# Mutating a helical minibinder against a conjugal transfer protein

A lone tyrosine, set in a loop between a histidine and a proline, marks one end of the binding site on this conjugal transfer protein from Bacillota. Most of the remaining site is helical, with leucines and isoleucines interspersed among lysines.

The target sequence, which may represent a single domain, is: MSLESQLKKVEALKAKIKETQSKIESKLGKAIIKALDLDYKELSNKEDMEKIINTIIEHYPKTENVDNESNNETLNTDIIENE

The starting design, a 94-residue minibinder, is: QQQQPSSRTRRRLQRRIRRLERQLRRLERIPSREVKRFERRLRRAVRRVKRAARQQQGQADPRQLFQMLIAAIAAAIADFVRDVRELEAEEQQQ

The predicted pose of the binder on its target:
């Protein structure tokens, strides 16, 4: 496989991963909206949306780790190299 | 240092491609299995709330019913996160 082809495949895989993550988020969101019987008119109000989210977070079991941000790109930081 | 950069670069890309392929396979299983479990748990919770409301013949406090649903959603999210973490642990053993 050529270098150009390998670079192209990396980008295609990254795009597919993002697409799949979005599908998962969409399906989970749809299920929650349906369970709560929410009107999309209510969801367009940012304050009402934030109240729902905060209420869910209040009922969520606390994790023992202190990872308060959503960005998990800093996950898996230690590469143990045998130099 | 005076190694051929294209050879080293190709090996790094190959390893990255393999990591991305594993990640994608894991993610593709989530929509068909773990999301369906999540949906099922929420449907069960909705049925429980409807049953409770019928037993009180419309006198149920709407705020209490809403809180029951919220608690069930939070629990279902926690179960979904646990299911995904277990899936990741299985792949790490491979």
């Amino acid at each position: 496989m050529s270098l150009e082809s390998q670079l192209k495949k990396v980008e295609a895989l990254k795009a597919k991963i993002k697409e799949t993550q979005s599908k998962i988020e969409s399906k989970l969101g749809k299920a929650i909206i349906k369970a709560l019987d929410l009107d999309y008119k209510e969801l367009s109000n940012k304050e009402d949306m934030e109240k729902i989210i905060n209420t869910i977070i209040e009922h969520y079991p606390k994790t023992e780790n202190v990872d308060n941000e959503s960005n998990n790109e800093t996950l898996n930081t230690d590469i143990i190299e045998n130099e | 240092q005076q190694q051929q950069p294209s050879s080293r670069t190709r090996r790094r890309l190959q390893r990255r491609i393999r990591r991305l392929e594993r990640q994608l396979r894991r993610l593709e299983r989530i929509p068909s299995r773990e999301v369906k479990r999540f949906e099922r748990r929420l449907r069960r919770a909705v049925r429980r709330v409807k049953r409770a409301a019928r037993q009180q013949q419309g006198q149920a406090d709407p705020r209490q019913l809403f809180q029951m649903l919220i608690a069930a959603i939070a629990a279902a999210i926690a179960d979904f996160v646990r299911d995904v973490r277990e899936l990741e642990a299985e792949e790490q053993q491979q």

The binder's first helix runs along the target from Gln6 to Ala35, while its second reaches the target's Leu36, Ile56, His59 and Tyr60. All structures here are predicted, and every effect on binding is a judgment computed from the modelled interface, not a measurement. Each variant is made from, and compared with, the best design so far, and mutations always refer to the binder.

## Leu24→Pro

This mutation is strongly disfavored by the calculation and is discarded. Leu24, in the first helix, rests against the target's Lys16 and Ile17, but with proline there the complex has no reliable predicted arrangement. Proline lacks the amide hydrogen needed for helical hydrogen bonding, so a disturbed backbone is a likely cause.

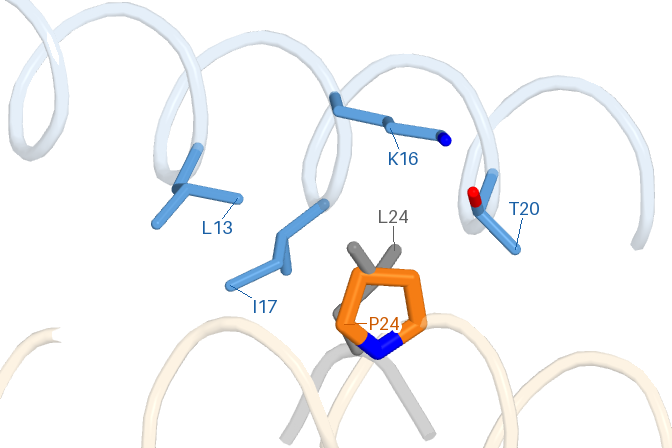
Leu24→Pro near the target's Lys16 and Ile17, with the old side chain in gray, the new one in orange and target residues in blue. Dashes in these pictures mark polar contacts in a single prediction; some don't hold up in repeat predictions, and the text doesn't count them.

## Pro31→Asp

The calculation favors this variant, which becomes the best design so far. Aspartate keeps proline's contact with the target's Ile24 and adds a salt bridge to its Lys27. Binder Val35 also gains contact with target Ile24, and binder Ile73 with target Ala35. An acid suits this lysine-rich surface, although relieving the first helix of a proline may matter as much as the charge.

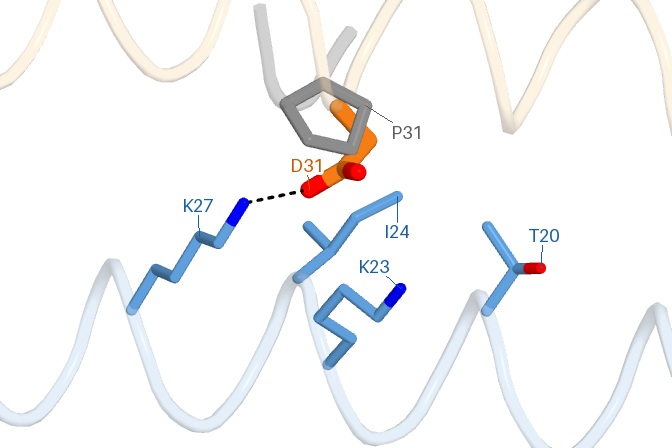
Pro31→Asp beside the target's Lys23, Ile24 and Lys27.

## Ile77→Leu + Leu87→Ala

This pair is favored, and both mutations are carried forward. In the second helix, Leu77 retains the contact with target Tyr60 and also reaches target Ile32, which binder Phe38 ceases to touch. Position 87 has no consistent partner before or after. Leucine's different branching may fit this hydrophobic patch better, but neither mutation is tested alone.

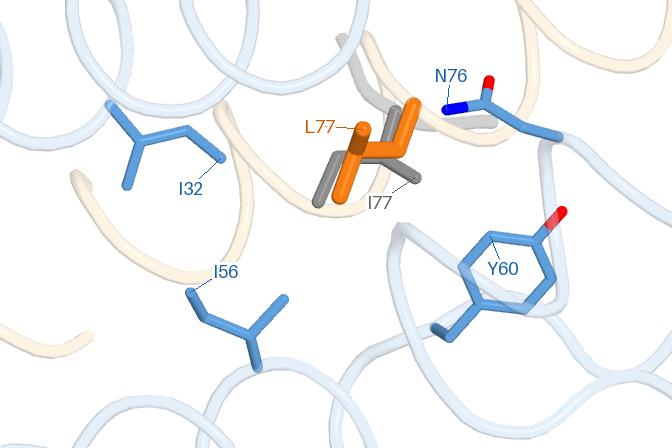
Ile77→Leu among the target's Ile32, Ile56 and Tyr60.

## Ile17→Leu + Arg19→Gln + Asp31→Ile

The calculation has no clear preference, so the best design so far stands. Leu17 meets the target's Gln6, Lys9 and Val10 as isoleucine does, and position 19 makes no lasting contact. Ile31 gives up the salt bridge but lies against the target's Lys23, Ile24 and Lys27. Lysine's hydrocarbon stem offers a surface for nonpolar packing, which may explain why the acid appears replaceable.

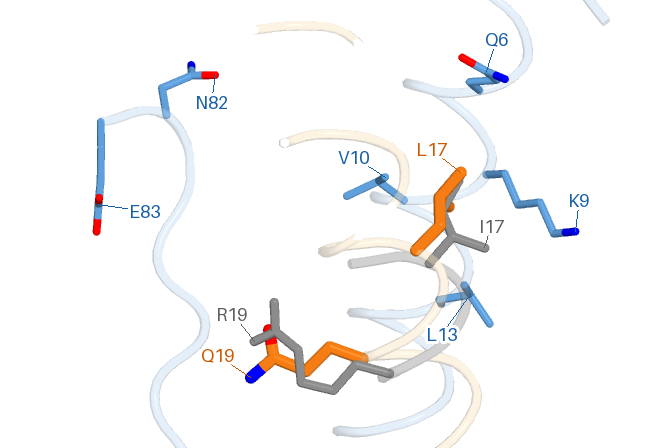
Ile17→Leu + Arg19→Gln with the target's Gln6, Lys9, Val10 and Leu13.

## Arg19→Glu + Leu27→Ala

Neither favored nor disfavored, this pair is set aside. Leu27 spans the target's Ile17, Thr20, Gln21 and Ile24, whereas alanine reaches only Thr20. Position 19 still has no stable partner, and binder Pro5 gains contact with target Leu3. The contacts do not explain why losing so much packing costs so little.

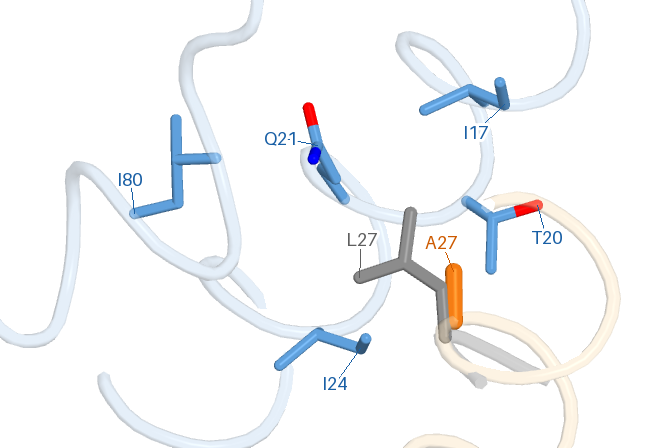
Leu27→Ala facing the target's Ile17, Thr20, Gln21 and Ile24.

## Arg16→Lys

Predicted binding is essentially unchanged, and Arg16 stays. Both side chains lean on the target's Val10 and put a positive charge near its Lys14, so the exchange preserves the packing and any repulsion alike.

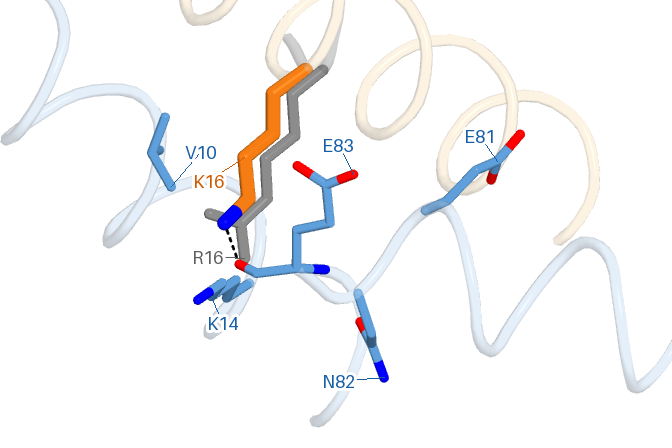
Arg16→Lys near the target's Val10 and Lys14.

## Arg10→Gln

The calculation is indifferent to this mutation, which is not kept. Arginine hydrogen-bonds to the backbone of the target's Met1, while glutamine only grazes the target's Met1, Leu3 and Gln6. A bond to a potentially mobile chain end probably contributes little.

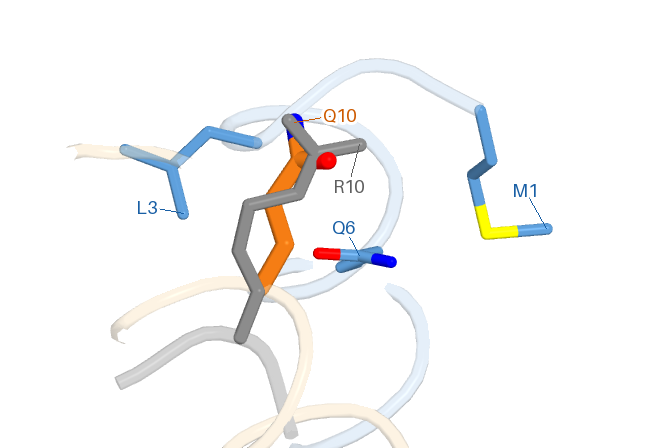
Arg10→Gln beside the target's Met1, Leu3 and Gln6.

## Glu28→Leu

This variant comes out level with the best design so far and is dropped. Glutamate skims the target's Lys16 and Thr20, and leucine skims only Thr20. A hydrophobic side chain helps chiefly when it is buried, and this position seems too peripheral for that.

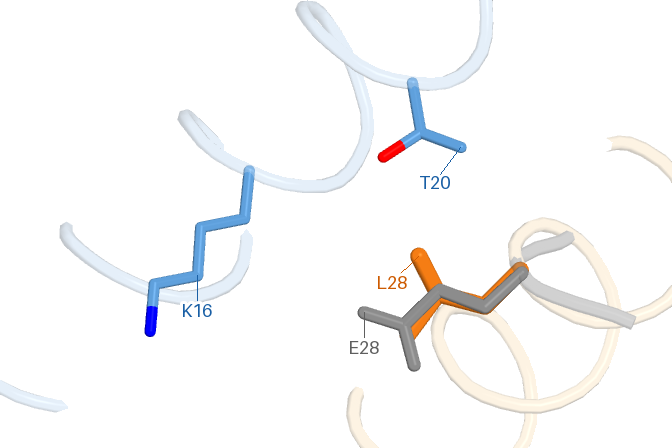
Glu28→Leu near the target's Lys16 and Thr20.

## Leu20→Tyr

Tyrosine is neither favored nor disfavored, so leucine remains. Both lie against the target's Val10, Leu13, Lys14 and Ile17. The surface appears open enough to accept an aromatic ring, but the extra bulk finds no new partner.

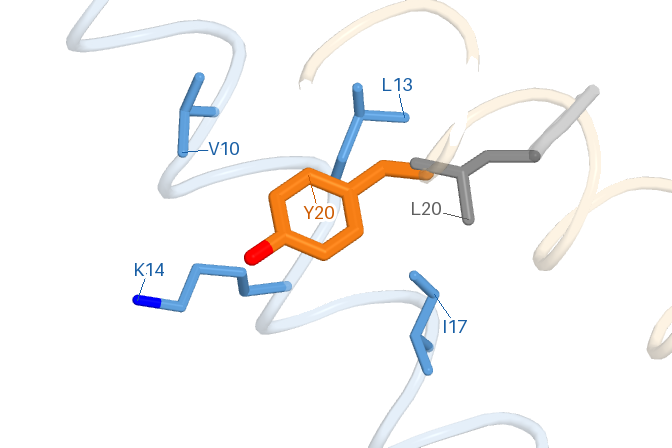
Leu20→Tyr against the target's Val10, Leu13, Lys14 and Ile17.

## Ile17→Leu + Arg19→Tyr + Leu24→Ala

Together these make no clear difference to the calculation and are not retained. Leu17 again preserves its contacts, and Tyr19 finds no regular partner. Ala24 loses leucine's packing on the target's Lys16 and Ile17, merely brushing its Leu13 and Ile17. Since helix-friendly alanine is tolerated here, the earlier proline result probably reflects backbone strain more than a missing side chain.

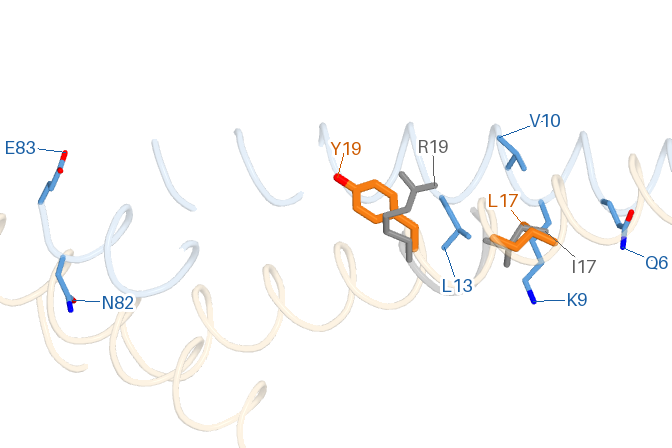
Ile17→Leu + Arg19→Tyr with the target's Gln6, Lys9, Val10 and Leu13.

## Val46→Ala + Ile70→Ala + Ile73→Val

The calculation favors this combination, making it the best design so far. Ala46, in the first helix, still touches target Ala35. In the second helix, Ala70 keeps the target's Thr55 and Ile56 but releases its Leu36 and His59, while Val73 keeps the target's Ile32, Leu36 and Ile56 but releases its Ala35.

Elsewhere, binder Phe38 regains target Ile32, and binder Lys50 forms a hydrogen bond to the backbone of target Ala35 and a salt bridge with target Asp37. Smaller side chains may let the helices settle closer to the target, though no single mutation can be credited.

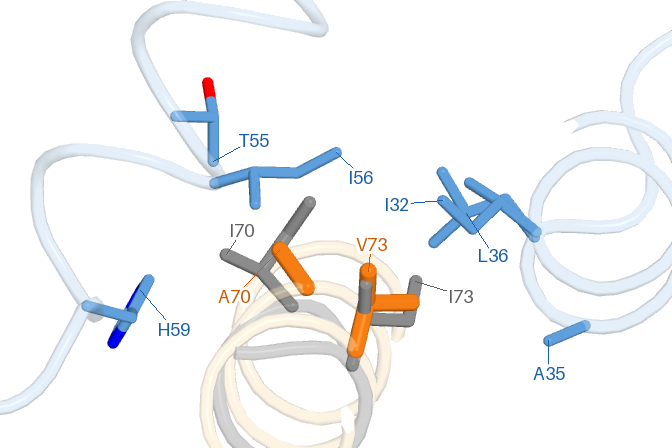
Ile70→Ala + Ile73→Val facing the target's Ile32, Leu36, Thr55, Ile56 and His59.

## Glu28→Gln + Val35→Ala

No advantage or penalty emerges, and neither mutation is kept. Position 28 stays in glancing contact with the target's Lys16 and Thr20. Val35 sits against the target's Ile24 and Lys27, whereas alanine only skirts its Lys27 and Leu28. A new hydrogen bond from the backbone of binder Asp31 to target Lys27 may offset the lost packing.

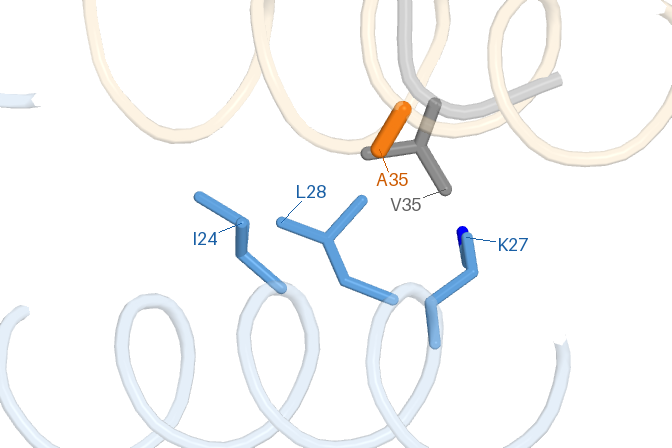
Val35→Ala near the target's Ile24, Lys27 and Leu28.

## Leu20→His

The calculation rates histidine on a par with leucine, which stays. The ring loses target Val10 but keeps the target's Leu13, Lys14 and Ile17, and binder Asp31 gains a salt bridge to target Lys23. Tolerance of a polar ring suggests that position 20 is partly exposed to water.

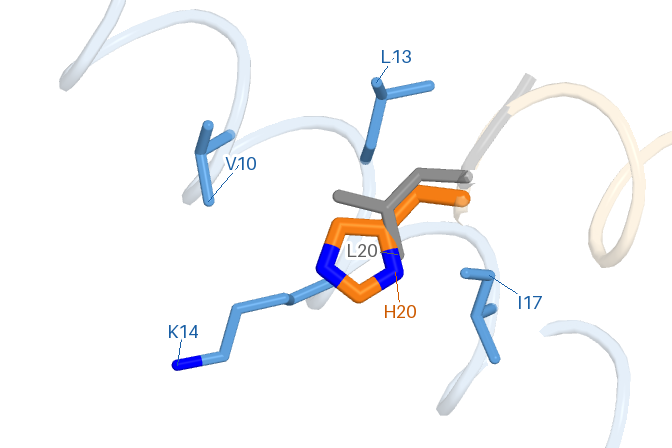
Leu20→His against the target's Val10, Leu13, Lys14 and Ile17.

## Leu20→Glu + Phe80→Leu + Arg85→Ala

This combination is also neutral in the calculation and is left behind. Glu20 retains only the target's Leu13 and Ile17, forming no salt bridge with its nearby Lys14. Leu80 takes over phenylalanine's contact with target Leu28, suggesting that an aliphatic side chain suffices there. Position 85 has no steady partner either way, and binder Phe38 loses target Ala31.

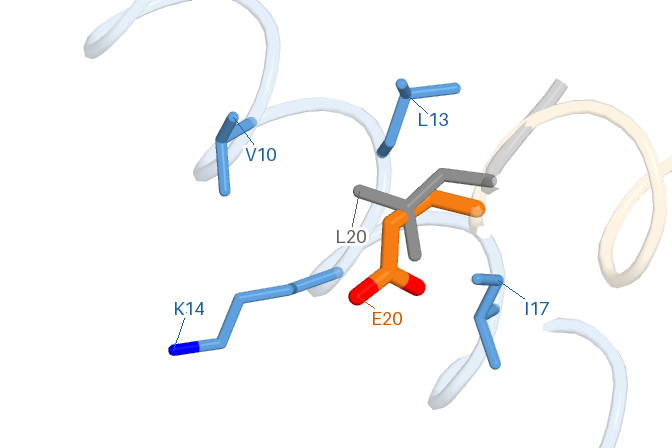
Leu20→Glu beside the target's Val10, Leu13, Lys14 and Ile17.

## Gln23→Ser + Ala74→Asn + Glu88→His

These mutations are disfavored by the calculation and are discarded. Ser23 has only a faint version of glutamine's contact with target Ile17, and position 88 remains without a consistent partner. Ala74 fits against the target's His59 and Tyr60, but asparagine keeps only Tyr60.

The binder also loses the Lys50 salt bridge to target Asp37, the Gln67 hydrogen bond to target His59 and the Ala70 contact with target Thr55, although its Asp31 gains packing and a salt bridge with target Lys23. The larger, polar asparagine may unsettle the second helix, but its effect is not isolated.

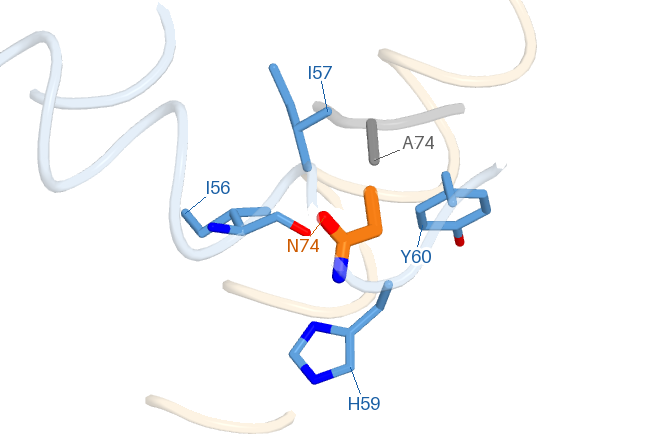
Ala74→Asn near the target's Ile56, His59 and Tyr60.

## Arg16→Leu

The calculation shows no real preference, and arginine is retained. Leucine keeps the contact with target Val10 and removes the positive charge beside target Lys14, while binder Asp31 pairs with target Lys23. The apparent repulsion is probably mild, perhaps because flexible, solvated side chains can keep their charges apart.

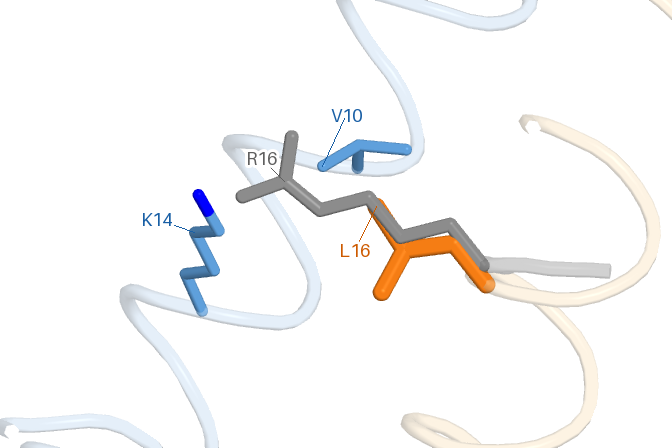
Arg16→Leu near the target's Val10 and Lys14.

## Arg10→Tyr + Arg16→Val + Ile30→Glu

This variant ties with the best design so far and is not adopted. Arg10, by now only loosely touching the start of the target chain, gives way to a tyrosine resting on target Gln6. Val16 keeps target Val10 without the like-charge pairing. Glu30 largely loses isoleucine's contact with target Ile24, while binder Asp31 packs and pairs with target Lys23. Small gains and losses may cancel.

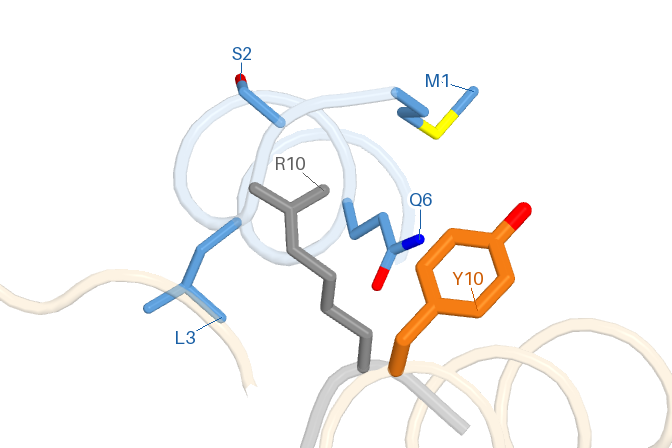
Arg10→Tyr beside the target's Met1, Ser2, Leu3 and Gln6.

## Val73→Lys

Lysine is disfavored by the calculation, so valine stays. Valine nestles among the target's Ile32, Leu36 and Ile56, whereas lysine keeps only Ile32 and the binder shifts position. The binder's Lys50 loses its salt bridge to target Asp37, its Phe66 leaves target Thr55, and its Gln67 no longer hydrogen-bonds to target His59. Binder Asp31 gains packing and a salt bridge with target Lys23, but these do not compensate. A long, charged side chain is probably costly to bury in this hydrophobic cluster.

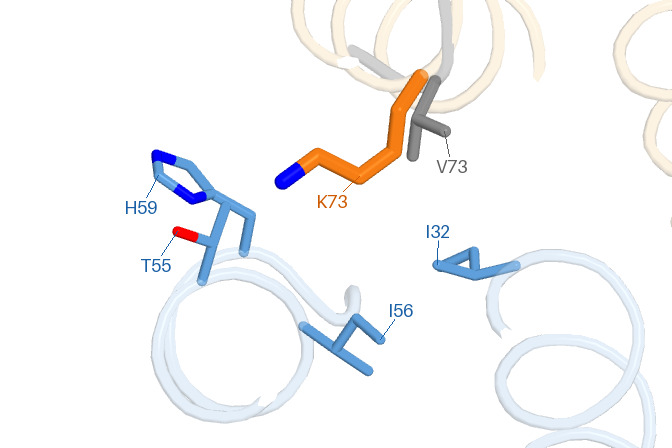
Val73→Lys with the target's Ile32, Thr55, Ile56 and His59, the old binder being overlaid on the new pose.

## Arg16→Lys + Glu21→Tyr + Gln23→Arg

The calculation leans neither way, and the best design so far is unchanged. Lys16 behaves as before, and Arg23 preserves the contact with target Ile17. Tyr21 forfeits glutamate's salt bridge to target Lys9 and scarcely reaches target Leu13, on which glutamate rests. The ion pair may be worth little because water competes for exposed charges.

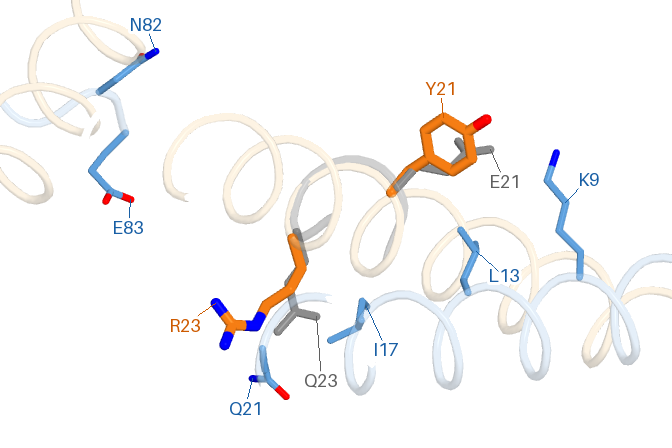
Glu21→Tyr + Gln23→Arg with the target's Lys9, Leu13, Ile17 and Gln21.

## The resulting design

The best design overall carries Pro31→Asp + Val46→Ala + Ile70→Ala + Ile73→Val + Ile77→Leu + Leu87→Ala. The calculation strongly favors it over the starting design and predicts its interface with confidence.

Its sequence is: QQQQPSSRTRRRLQRRIRRLERQLRRLERIDSREVKRFERRLRRAARRVKRAARQQQGQADPRQLFQMLAAAVAAALADFVRDVREAEAEEQQQ

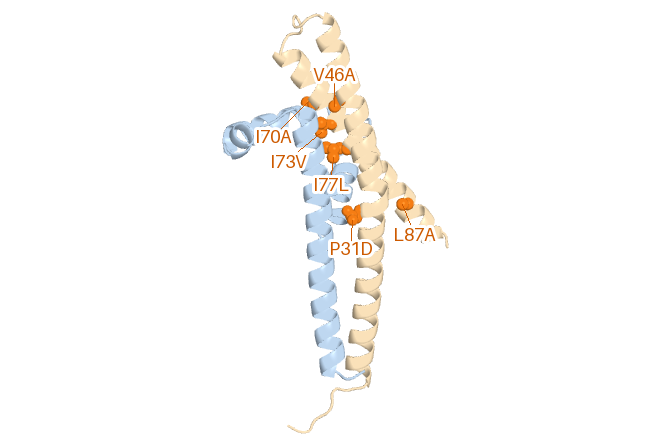
The final complex, with the target in pale blue, the binder in pale orange and side chains that differ from the start as orange spheres.

## What this target wants from a binder

The predictions favor compact, nonpolar side chains facing the target's Ile32, Leu36, Ile56 and Tyr60. Binder Val73 lies at the center of this patch, with Ala70, Ala74 and Leu77 alongside and Phe38, Leu42, Ala46 and Phe66 extending the packing. At its rim, binder Lys50 pairs with target Asp37 and binder Gln67 hydrogen-bonds to target His59. Both disfavored variants that mutate the second helix lose these polar links.

Along the target's Gln6 to Lys27, the predictions are more permissive. The binder's Leu13, Ile17, Leu20, Leu24 and Leu27 supply hydrophobic cover, yet position 20 accepts aromatic or polar residues, and positions 24 and 27 each tolerate alanine in the combinations tried. Position 31 favors aspartate over proline, with isoleucine apparently serving as well. Changes at positions 10, 16, 19 and 28 bring no predicted gain.

The calculations argue against proline within the first helix, a buried charge at position 73 and, less certainly, a larger polar residue at position 74. They favor an unbroken helix along the lysine-rich face and a close, nonpolar fit beside the target's tyrosine.